The target, a response regulatory domain-containing protein: MARILIVDDSPTETFRFREILTKHGYDVIEATNGADGVTMAQAELPDLVLMDVVMPGMNGFQATRQISKGKDTQHIPVVIVSTKDQATDRVWGKRQGACDYLTKPIDEQQLIDVIKELLS

The starting design, a 69-residue minibinder: HLFRMDEAGLRNLLEKVRGEFAGVELDDLDLLIYDIEDGIAIVREVGEPVSFDFFYEAYERLLRKVRSQ

Backbone model:
Amino acid sequence: MARILIVDDSPTETFRFREILTKHGYDVIEATNGADGVTMAQAELPDLVLMDVVMPGMNGFQATRQISKGKDTQHIPVVIVSTKDQATDRVWGKRQGACDYLTKPIDEQQLIDVIKELLS
Amino acid sequence: HLFRMDEAGLRNLLEKVRGEFAGVELDDLDLLIYDIEDGIAIVREVGEPVSFDFFYEAYERLLRKVRSQ
């Protein structure tokens, strides 16, 4: 059973992602800010991270970089999920090591297809 | 809050940051400089400006940290 970490400071978004992921047989853990997301990725070693960008303190680009550079976490695919949809935002996410960049709002089937591809 | 920066804006910010925080030894400064330089590279690669908010927030955090020393 694959474990997915959601890092998002929005309770509404987190609830929706949790509902979708548990429906599709994934184990879900959550962090509400970037720093806690990095700590939880290191402690729990999830199979995939869903990372929001706009968060107070450490933003999702910074958190993605720390996960992708960490000796114990660099193998974990990070998918950025964000309302920011400019071409520069997508390039920025990729330069930090994100495997994919999904623009909110995210369709349920789109989310599951990306996760299945990355975990296959 | 939706202000965007082109290459010239980022280079001006880089000069401002390097001048204003000359001699400061904080990881926050190194990270800000890295992010500004990365932003310049991205603008050159894509041909479009980057979002300003992340640089402004990082700059404000750095300024507060320097002033609280």
């Amino acid at each position: 059973m694959a474990r997915i970490l959601i890092v998002d400071d929005s309770p509404t978004e987190t609830f929706r992602f949790r509902e979708i992921l548990t429906k599709h047989g994934y184990d879900v853990i959550e962090a509400t800010n970037g720093a806690d997301g990095v700590t939880m990725a290191q402690a729990e070693l999830p199979d995939l991270v869903l990372m929001d960008v706009v968060m107070p303190g450490m933003n999702g680009f910074q958190a993605t970089r720390q996960i992708s550079k960490g000796k114990d976490t660099q193998h974990i695919p990070v998918v950025i999920v964000s309302t920011k949809d400019q071409a520069t935002d997508r390039v920025w996410g990729k330069r930090q090591g994100a495997c994919d960049y999904l623009t909110k709002p995210i369709d349920e089937q789109q989310l599951i297809d990306v996760i299945k591809e990355l975990l296959s | 809050h939706l202000f965007r920066m082109d290459e010239a804006g980022l280079r001006n910010l880089l000069e401002k940051v390097r001048g204003e925080f000359a001699g400061v030894e904080l990881d926050d400064l190194d990270l800000l400089i890295y992010d500004i330089e990365d932003g310049i590279a991205i603008v050159r690669e894509v041909g479009e400006p980057v979002s300003f908010d992340f640089f402004y927030e990082a700059y404000e955090r750095l300024l507060r940290k320097v002033r609280s020393q």

The site centred on a target helix carrying A87, T88, V91, W92, R95 and Q96, which offered nonpolar surface beside a positive charge. Target F61, Q62 and R65 and the loop residues N59, K84 and Q86 extended it. The binder met this surface mainly with helix 2, helix 3 and the loop between them. All structures and binding effects described here were predicted by computation, and none was measured in a laboratory. Each variant was made from the template, meaning the best design so far, which at first was the starting design.

D38P, in binder helix 2, lowered predicted affinity. The aspartate had formed a salt bridge with target R95 and a hydrogen bond to target Q96, and the variant could not be placed reliably on the target. Proline supplies neither interaction and tends to disrupt helices, so either effect could have contributed.

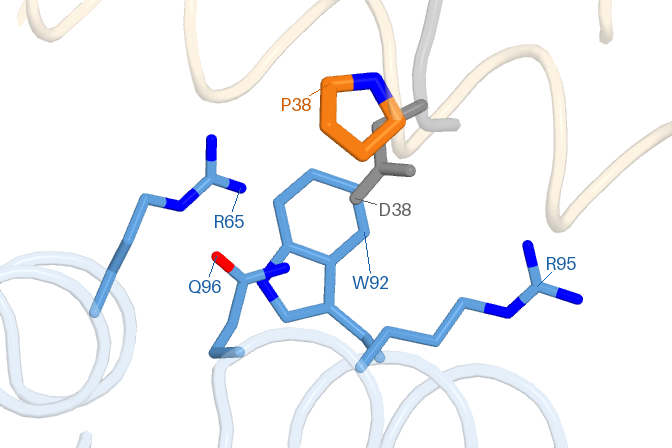
Binder mutation D38P, with the old side chain in gray, the new one in orange and target R65, W92, R95 and Q96 in blue. Throughout, dashed lines are the polar contacts of just the one model drawn; the description keeps to bonds found in a majority of the models.

P49N, in the loop after binder helix 2, gave a predicted loss. P49 had made a backbone hydrogen bond to target T88, and the variant had no dependable binding arrangement. Asparagine retains the backbone carbonyl, so proline's rigid ring may have mattered by holding that group in position.

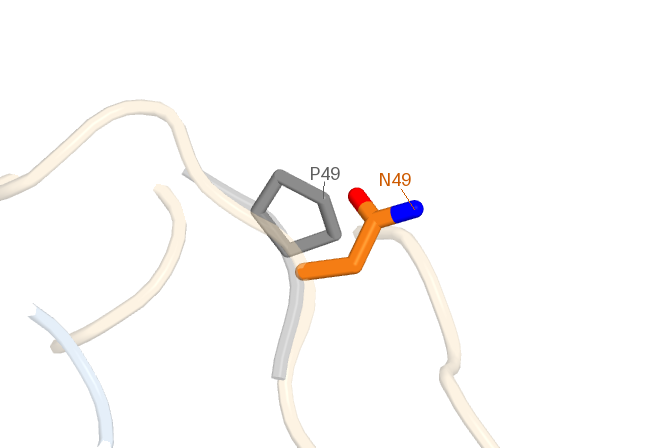
Binder mutation P49N, with no target residue near enough to be drawn.

With I42T in binder helix 2, predicted binding was reduced. The isoleucine had nestled among target T88, V91, W92 and R95, while the new contacts were uncertain. Threonine is similarly branched but smaller and more polar, which probably suited this largely nonpolar patch less well.

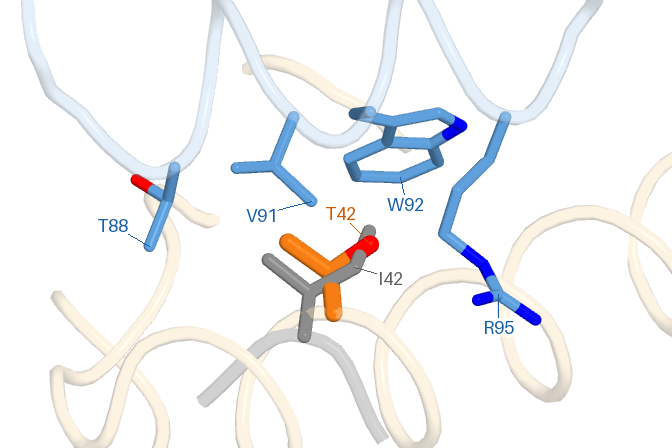
Binder mutation I42T beside target T88, V91, W92 and R95.

I42S was also predicted to be harmful, and no clear bound structure emerged. Serine offers even less carbon surface to target V91 and W92, again suggesting that this position needed hydrophobic bulk.

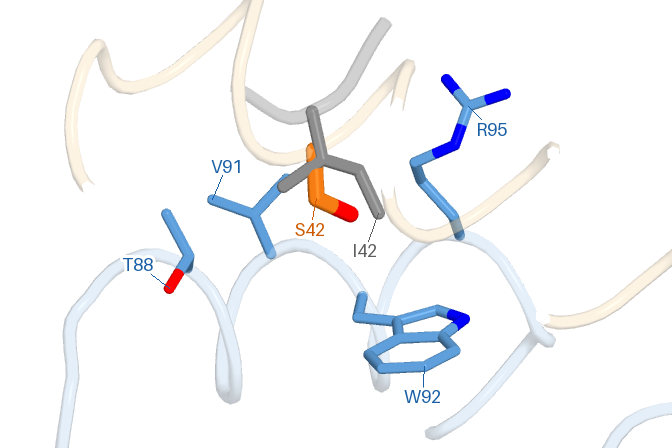
Binder mutation I42S among target T88, V91, W92 and R95.

The binder loop mutations R4L and E48L together decreased predicted affinity. R4 had rested against target Q86, and E48 had only grazed target Q86, A87 and T88. Both charged residues became hydrophobic, but with the variant's placement unresolved, the loss could not be assigned to either.

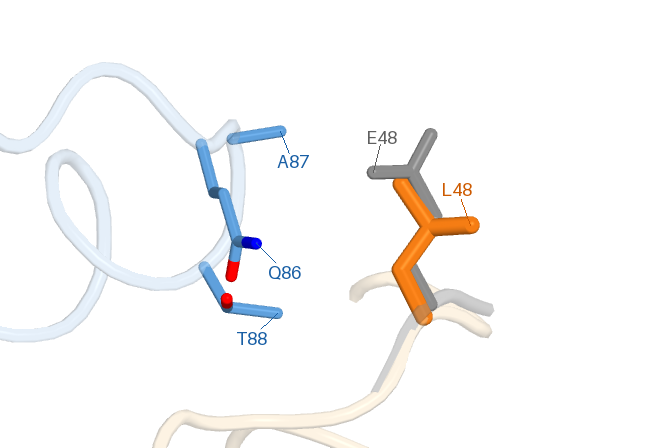
Binder mutation E48L near target Q86, A87 and T88.

V46A, in binder helix 2, brought a predicted loss. Valine had covered target A87, T88 and V91. The variant's contacts could not be established, but alanine was plausibly too short to fill the same space.

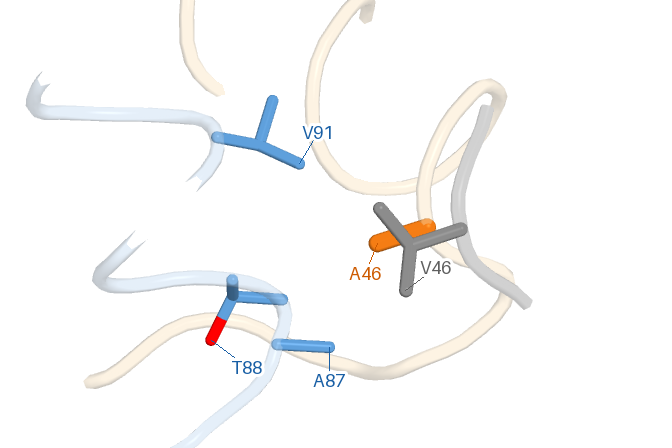
Binder mutation V46A facing target A87, T88 and V91.

F54I and R61Q, both in binder helix 3, left predicted binding about unchanged, and the template was kept. Binder F54 had lain against target F61, K84 and W92, of which isoleucine retained only F61. At binder position 61, both side chains merely brushed target G57. The full set of phenylalanine contacts therefore seemed dispensable, although the mutations could have offset each other.

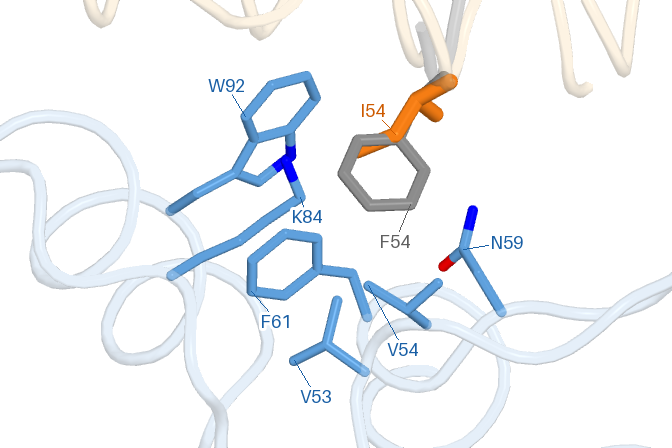
Binder mutation F54I with target V53, V54, N59, F61, K84 and W92.

Predicted affinity was lower with P49I in the binder loop. No reliable complex showed whether the backbone hydrogen bond to target T88 survived. Since a polar and a nonpolar replacement had both fared worse, proline's control of loop shape was a likelier explanation than polarity.

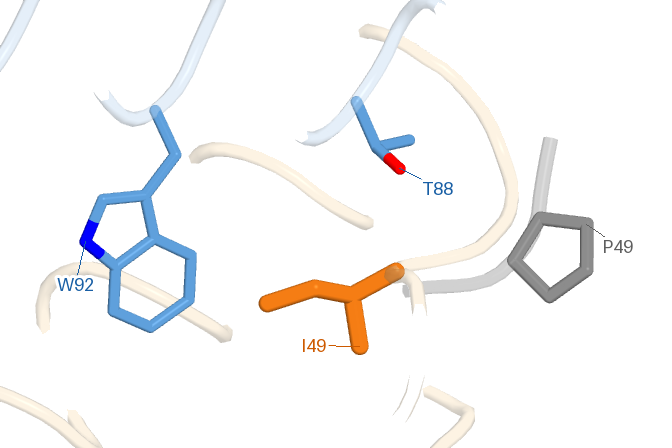
Binder mutation P49I near target T88 and W92.

F55Y, in binder helix 3, gave a predicted gain, and this variant became the template. Both rings leaned on target W92. Tyrosine keeps aromatic packing while adding a hydroxyl, but that group showed no hydrogen bond to the target, so the contacts did not explain the gain.

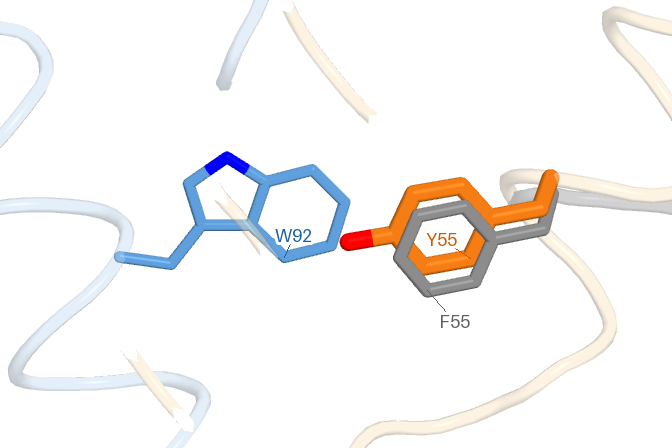
Binder mutation F55Y beside target W92.

Y34D and V46N, both in binder helix 2, reduced predicted binding. Aspartate lost the tyrosine's packing against target R65, and asparagine only skimmed target V91 where valine had also covered A87 and T88. Elsewhere, binder L31 and D35 gained contacts with target Q62, and D35 with target N59, while binder F54 left target W92 and binder R61 lost a hydrogen bond to target G57. The new contacts apparently did not make up for those given up.

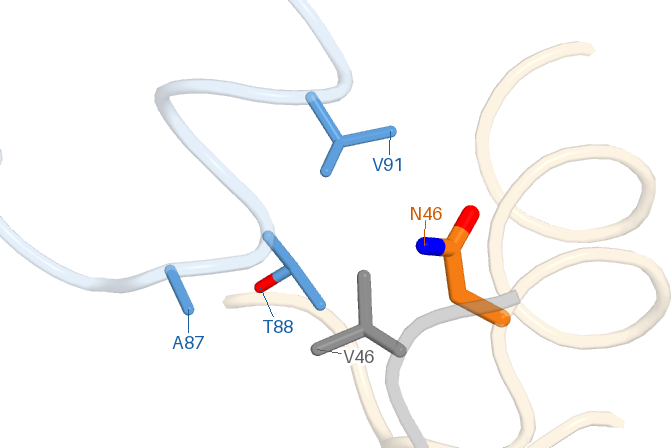
Binder mutation V46N facing target A87, T88 and V91.

E48L, now alone, caused a large predicted loss. This binder loop glutamate had made only glancing contact with target A87 and T88, and the variant found no convincing position. The mutation was thus unfavorable without R4L, though the contacts did not reveal why. Its negative charge or its polarity may have suited an exposed loop.

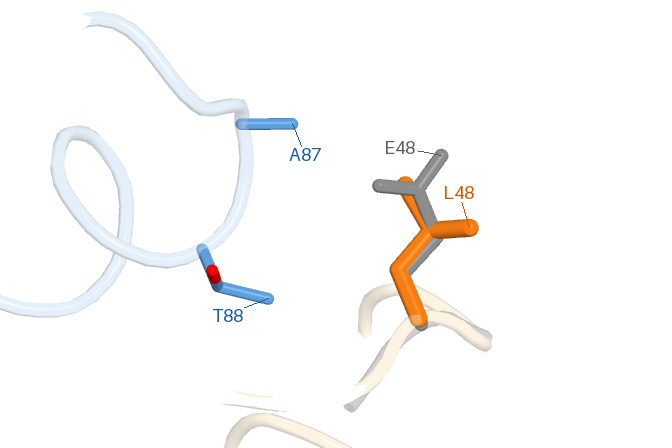
Binder mutation E48L near target A87 and T88.

With V50A in the binder loop and F54R in helix 3, predicted affinity decreased sharply. V50 had sat against target T88, and in this template F54 had reached target V53, N59, F61, K84 and W92. The new interface was undefined. Alanine removed nonpolar surface, and arginine would have brought a positive charge near target K84, so either could have been responsible.

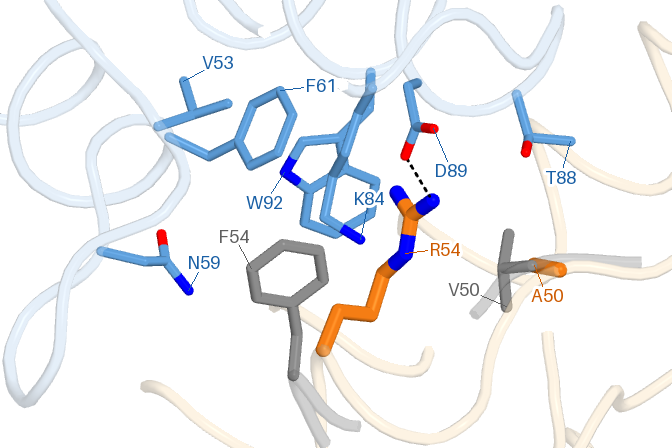
Binder mutations F54R and V50A with target V53, N59, F61, K84, T88, D89 and W92.

F54L, in binder helix 3, produced a large predicted gain and joined F55Y in the template. Leucine kept the contacts with target N59, F61, K84 and W92 and gave up target V53, while binder Y34 regained a hydrogen bond to target R65 that the starting design had made. A smaller hydrophobic side chain may have let the helices settle better. Fit can matter more than how many neighbours a residue touches.

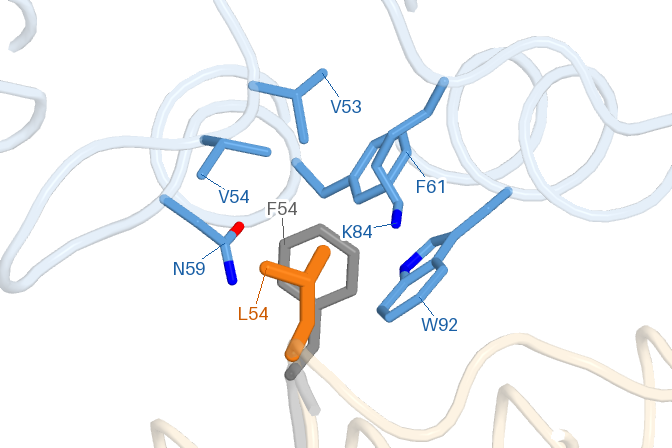
Binder mutation F54L with target V53, V54, N59, F61, K84 and W92.

D38Y in binder helix 2, combined with E48H in the loop, was predicted to be very harmful. Tyrosine could not reproduce the salt bridge to target R95, and histidine removed the acid near target A87 and T88. The bound arrangement was uncertain, and because both positions had already been sensitive, neither could be singled out.

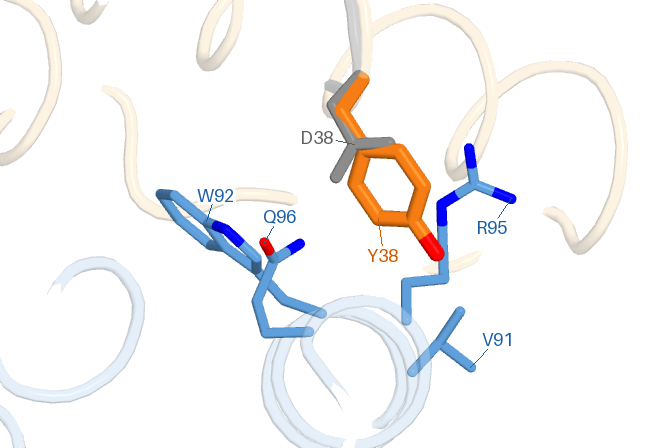
Binder mutation D38Y, laid onto the earlier design's pose, with target V91, W92, R95 and Q96.

A41D and I42L, neighbours in binder helix 2, greatly reduced predicted binding. A41 had lightly touched target R95, and I42 had filled the patch around target V91 and W92. No trustworthy complex emerged. Leucine's different branching may have fitted poorly, or aspartate may have destabilized the helix. An extra acid near a target arginine was evidently no guarantee of a gain.

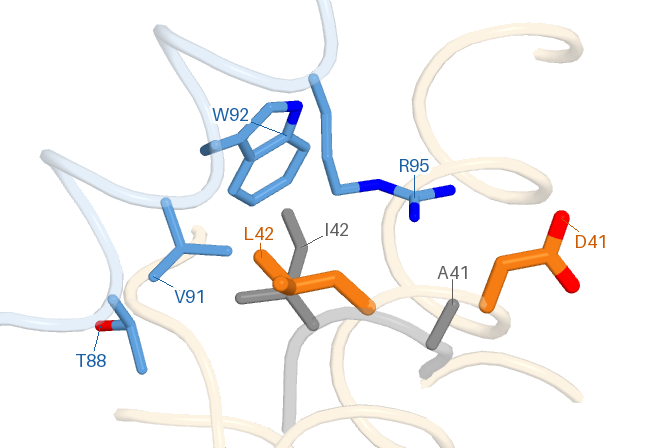
Binder mutations I42L and A41D beside target T88, V91, W92 and R95.

H1Q at the binder's N-terminus and L31K in helix 2 made predicted affinity much lower. Neither original residue had touched the target consistently, nor did the glutamine, but the lysine just reached target R65 and Q66. Repulsion from R65 was a plausible cause, although L31K was not tested alone.

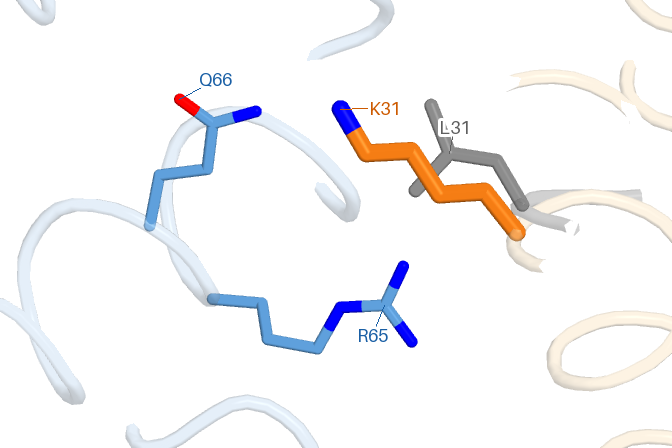
Binder mutation L31K near target R65 and Q66.

I42F in binder helix 2 and Y55F in helix 3 were together predicted to be about harmless, and the template stayed. F42 held target V91, W92 and R95 but not T88, and F55 still met W92. Binder L31 gained packing with target M58 and Q62, and binder D35 a salt bridge to target R65. In exchange, binder Y34 lost its hydrogen bond to R65, and binder V46 left target A87 and T88. A larger hydrophobic residue seemed tolerable at position 42, though undoing F55Y obscured its own effect.

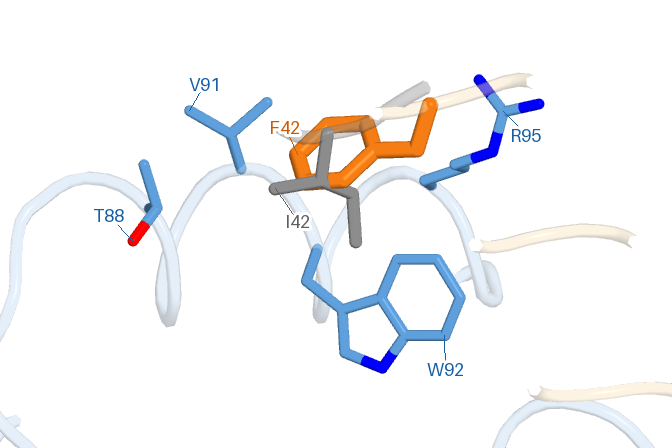
Binder mutation I42F among target T88, V91, W92 and R95.

Pairing D38Y in binder helix 2 with L54V in helix 3 led to a large predicted loss, with no well-defined complex. The acid that had engaged target R95 and Q96 was again removed, and valine may have been too short to replace leucine against target F61 and W92. Their shares of the loss could not be separated.

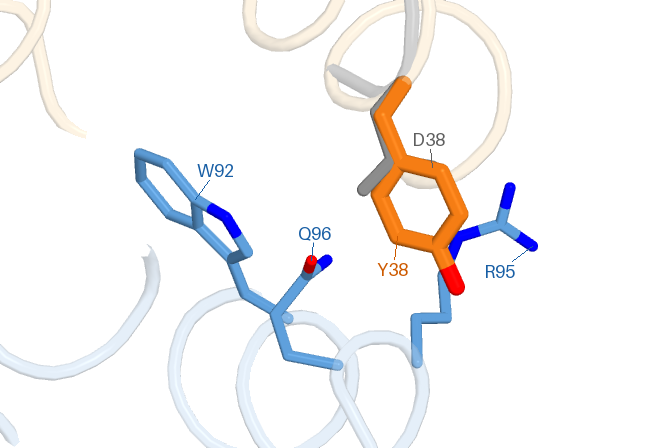
Binder mutation D38Y, overlaid on the earlier design's pose, with target W92, R95 and Q96.

G9D in binder helix 1 and L31M in helix 2 increased predicted affinity, and both were carried forward. Position 9 had no stable target contact before or after. Methionine lightly touched target M58, Q62 and Q66, where leucine had made no lasting contact, and binder D35 gained packing against target W92. A flexible, uncharged side chain may have suited this edge, but G9D could also have contributed.

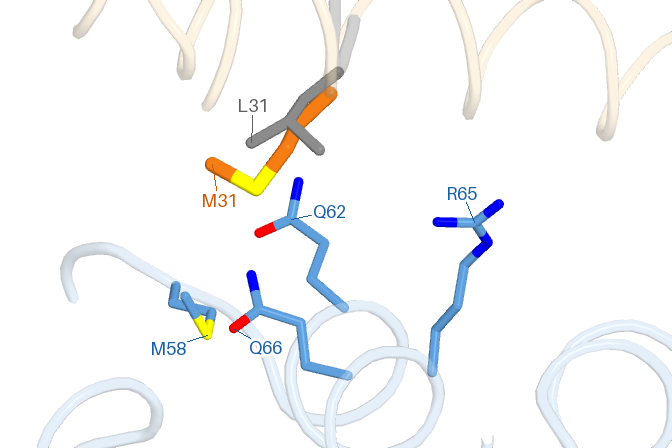
Binder mutation L31M near target M58, Q62, R65 and Q66.

That variant was the best overall, combining G9D, L31M, F54L and F55Y, with predicted binding greatly improved over the start.

Its sequence: HLFRMDEADLRNLLEKVRGEFAGVELDDLDMLIYDIEDGIAIVREVGEPVSFDLYYEAYERLLRKVRSQ

Its interface was predicted with confidence. Around the central packing, binder D38 and E45 formed salt bridges with target R95, and binder D53 with target K84. Hydrogen bonds joined binder R4 and S51 to target Q86, binder D35 to target Q62, and binder R61 to the backbone of target G57.

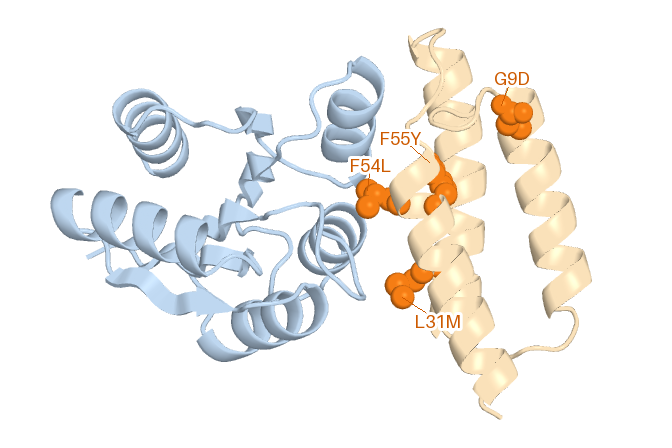
The whole final complex, with the target in pale blue, the binder in pale orange and side chains that differ from the start as orange spheres.

For this target, the predictions favored a hydrophobic centre bordered by acids facing its positive residues. On the binder, that meant I42 and V46 over target T88 and V91, leucine at 54 against target F61 and W92, and tyrosine at 55 on W92. They also favored binder D38 opposite target R95 and Q96, and a loop retaining E48 and P49. Support for binder Y34, V50, M31 and D9 came only from paired mutations. The changes to avoid were small or polar residues at binder positions 42 and 46, removal of the acids at 38 and 48, replacement of P49 and, less certainly, positive charges at 31 or 54, near target R65 and K84.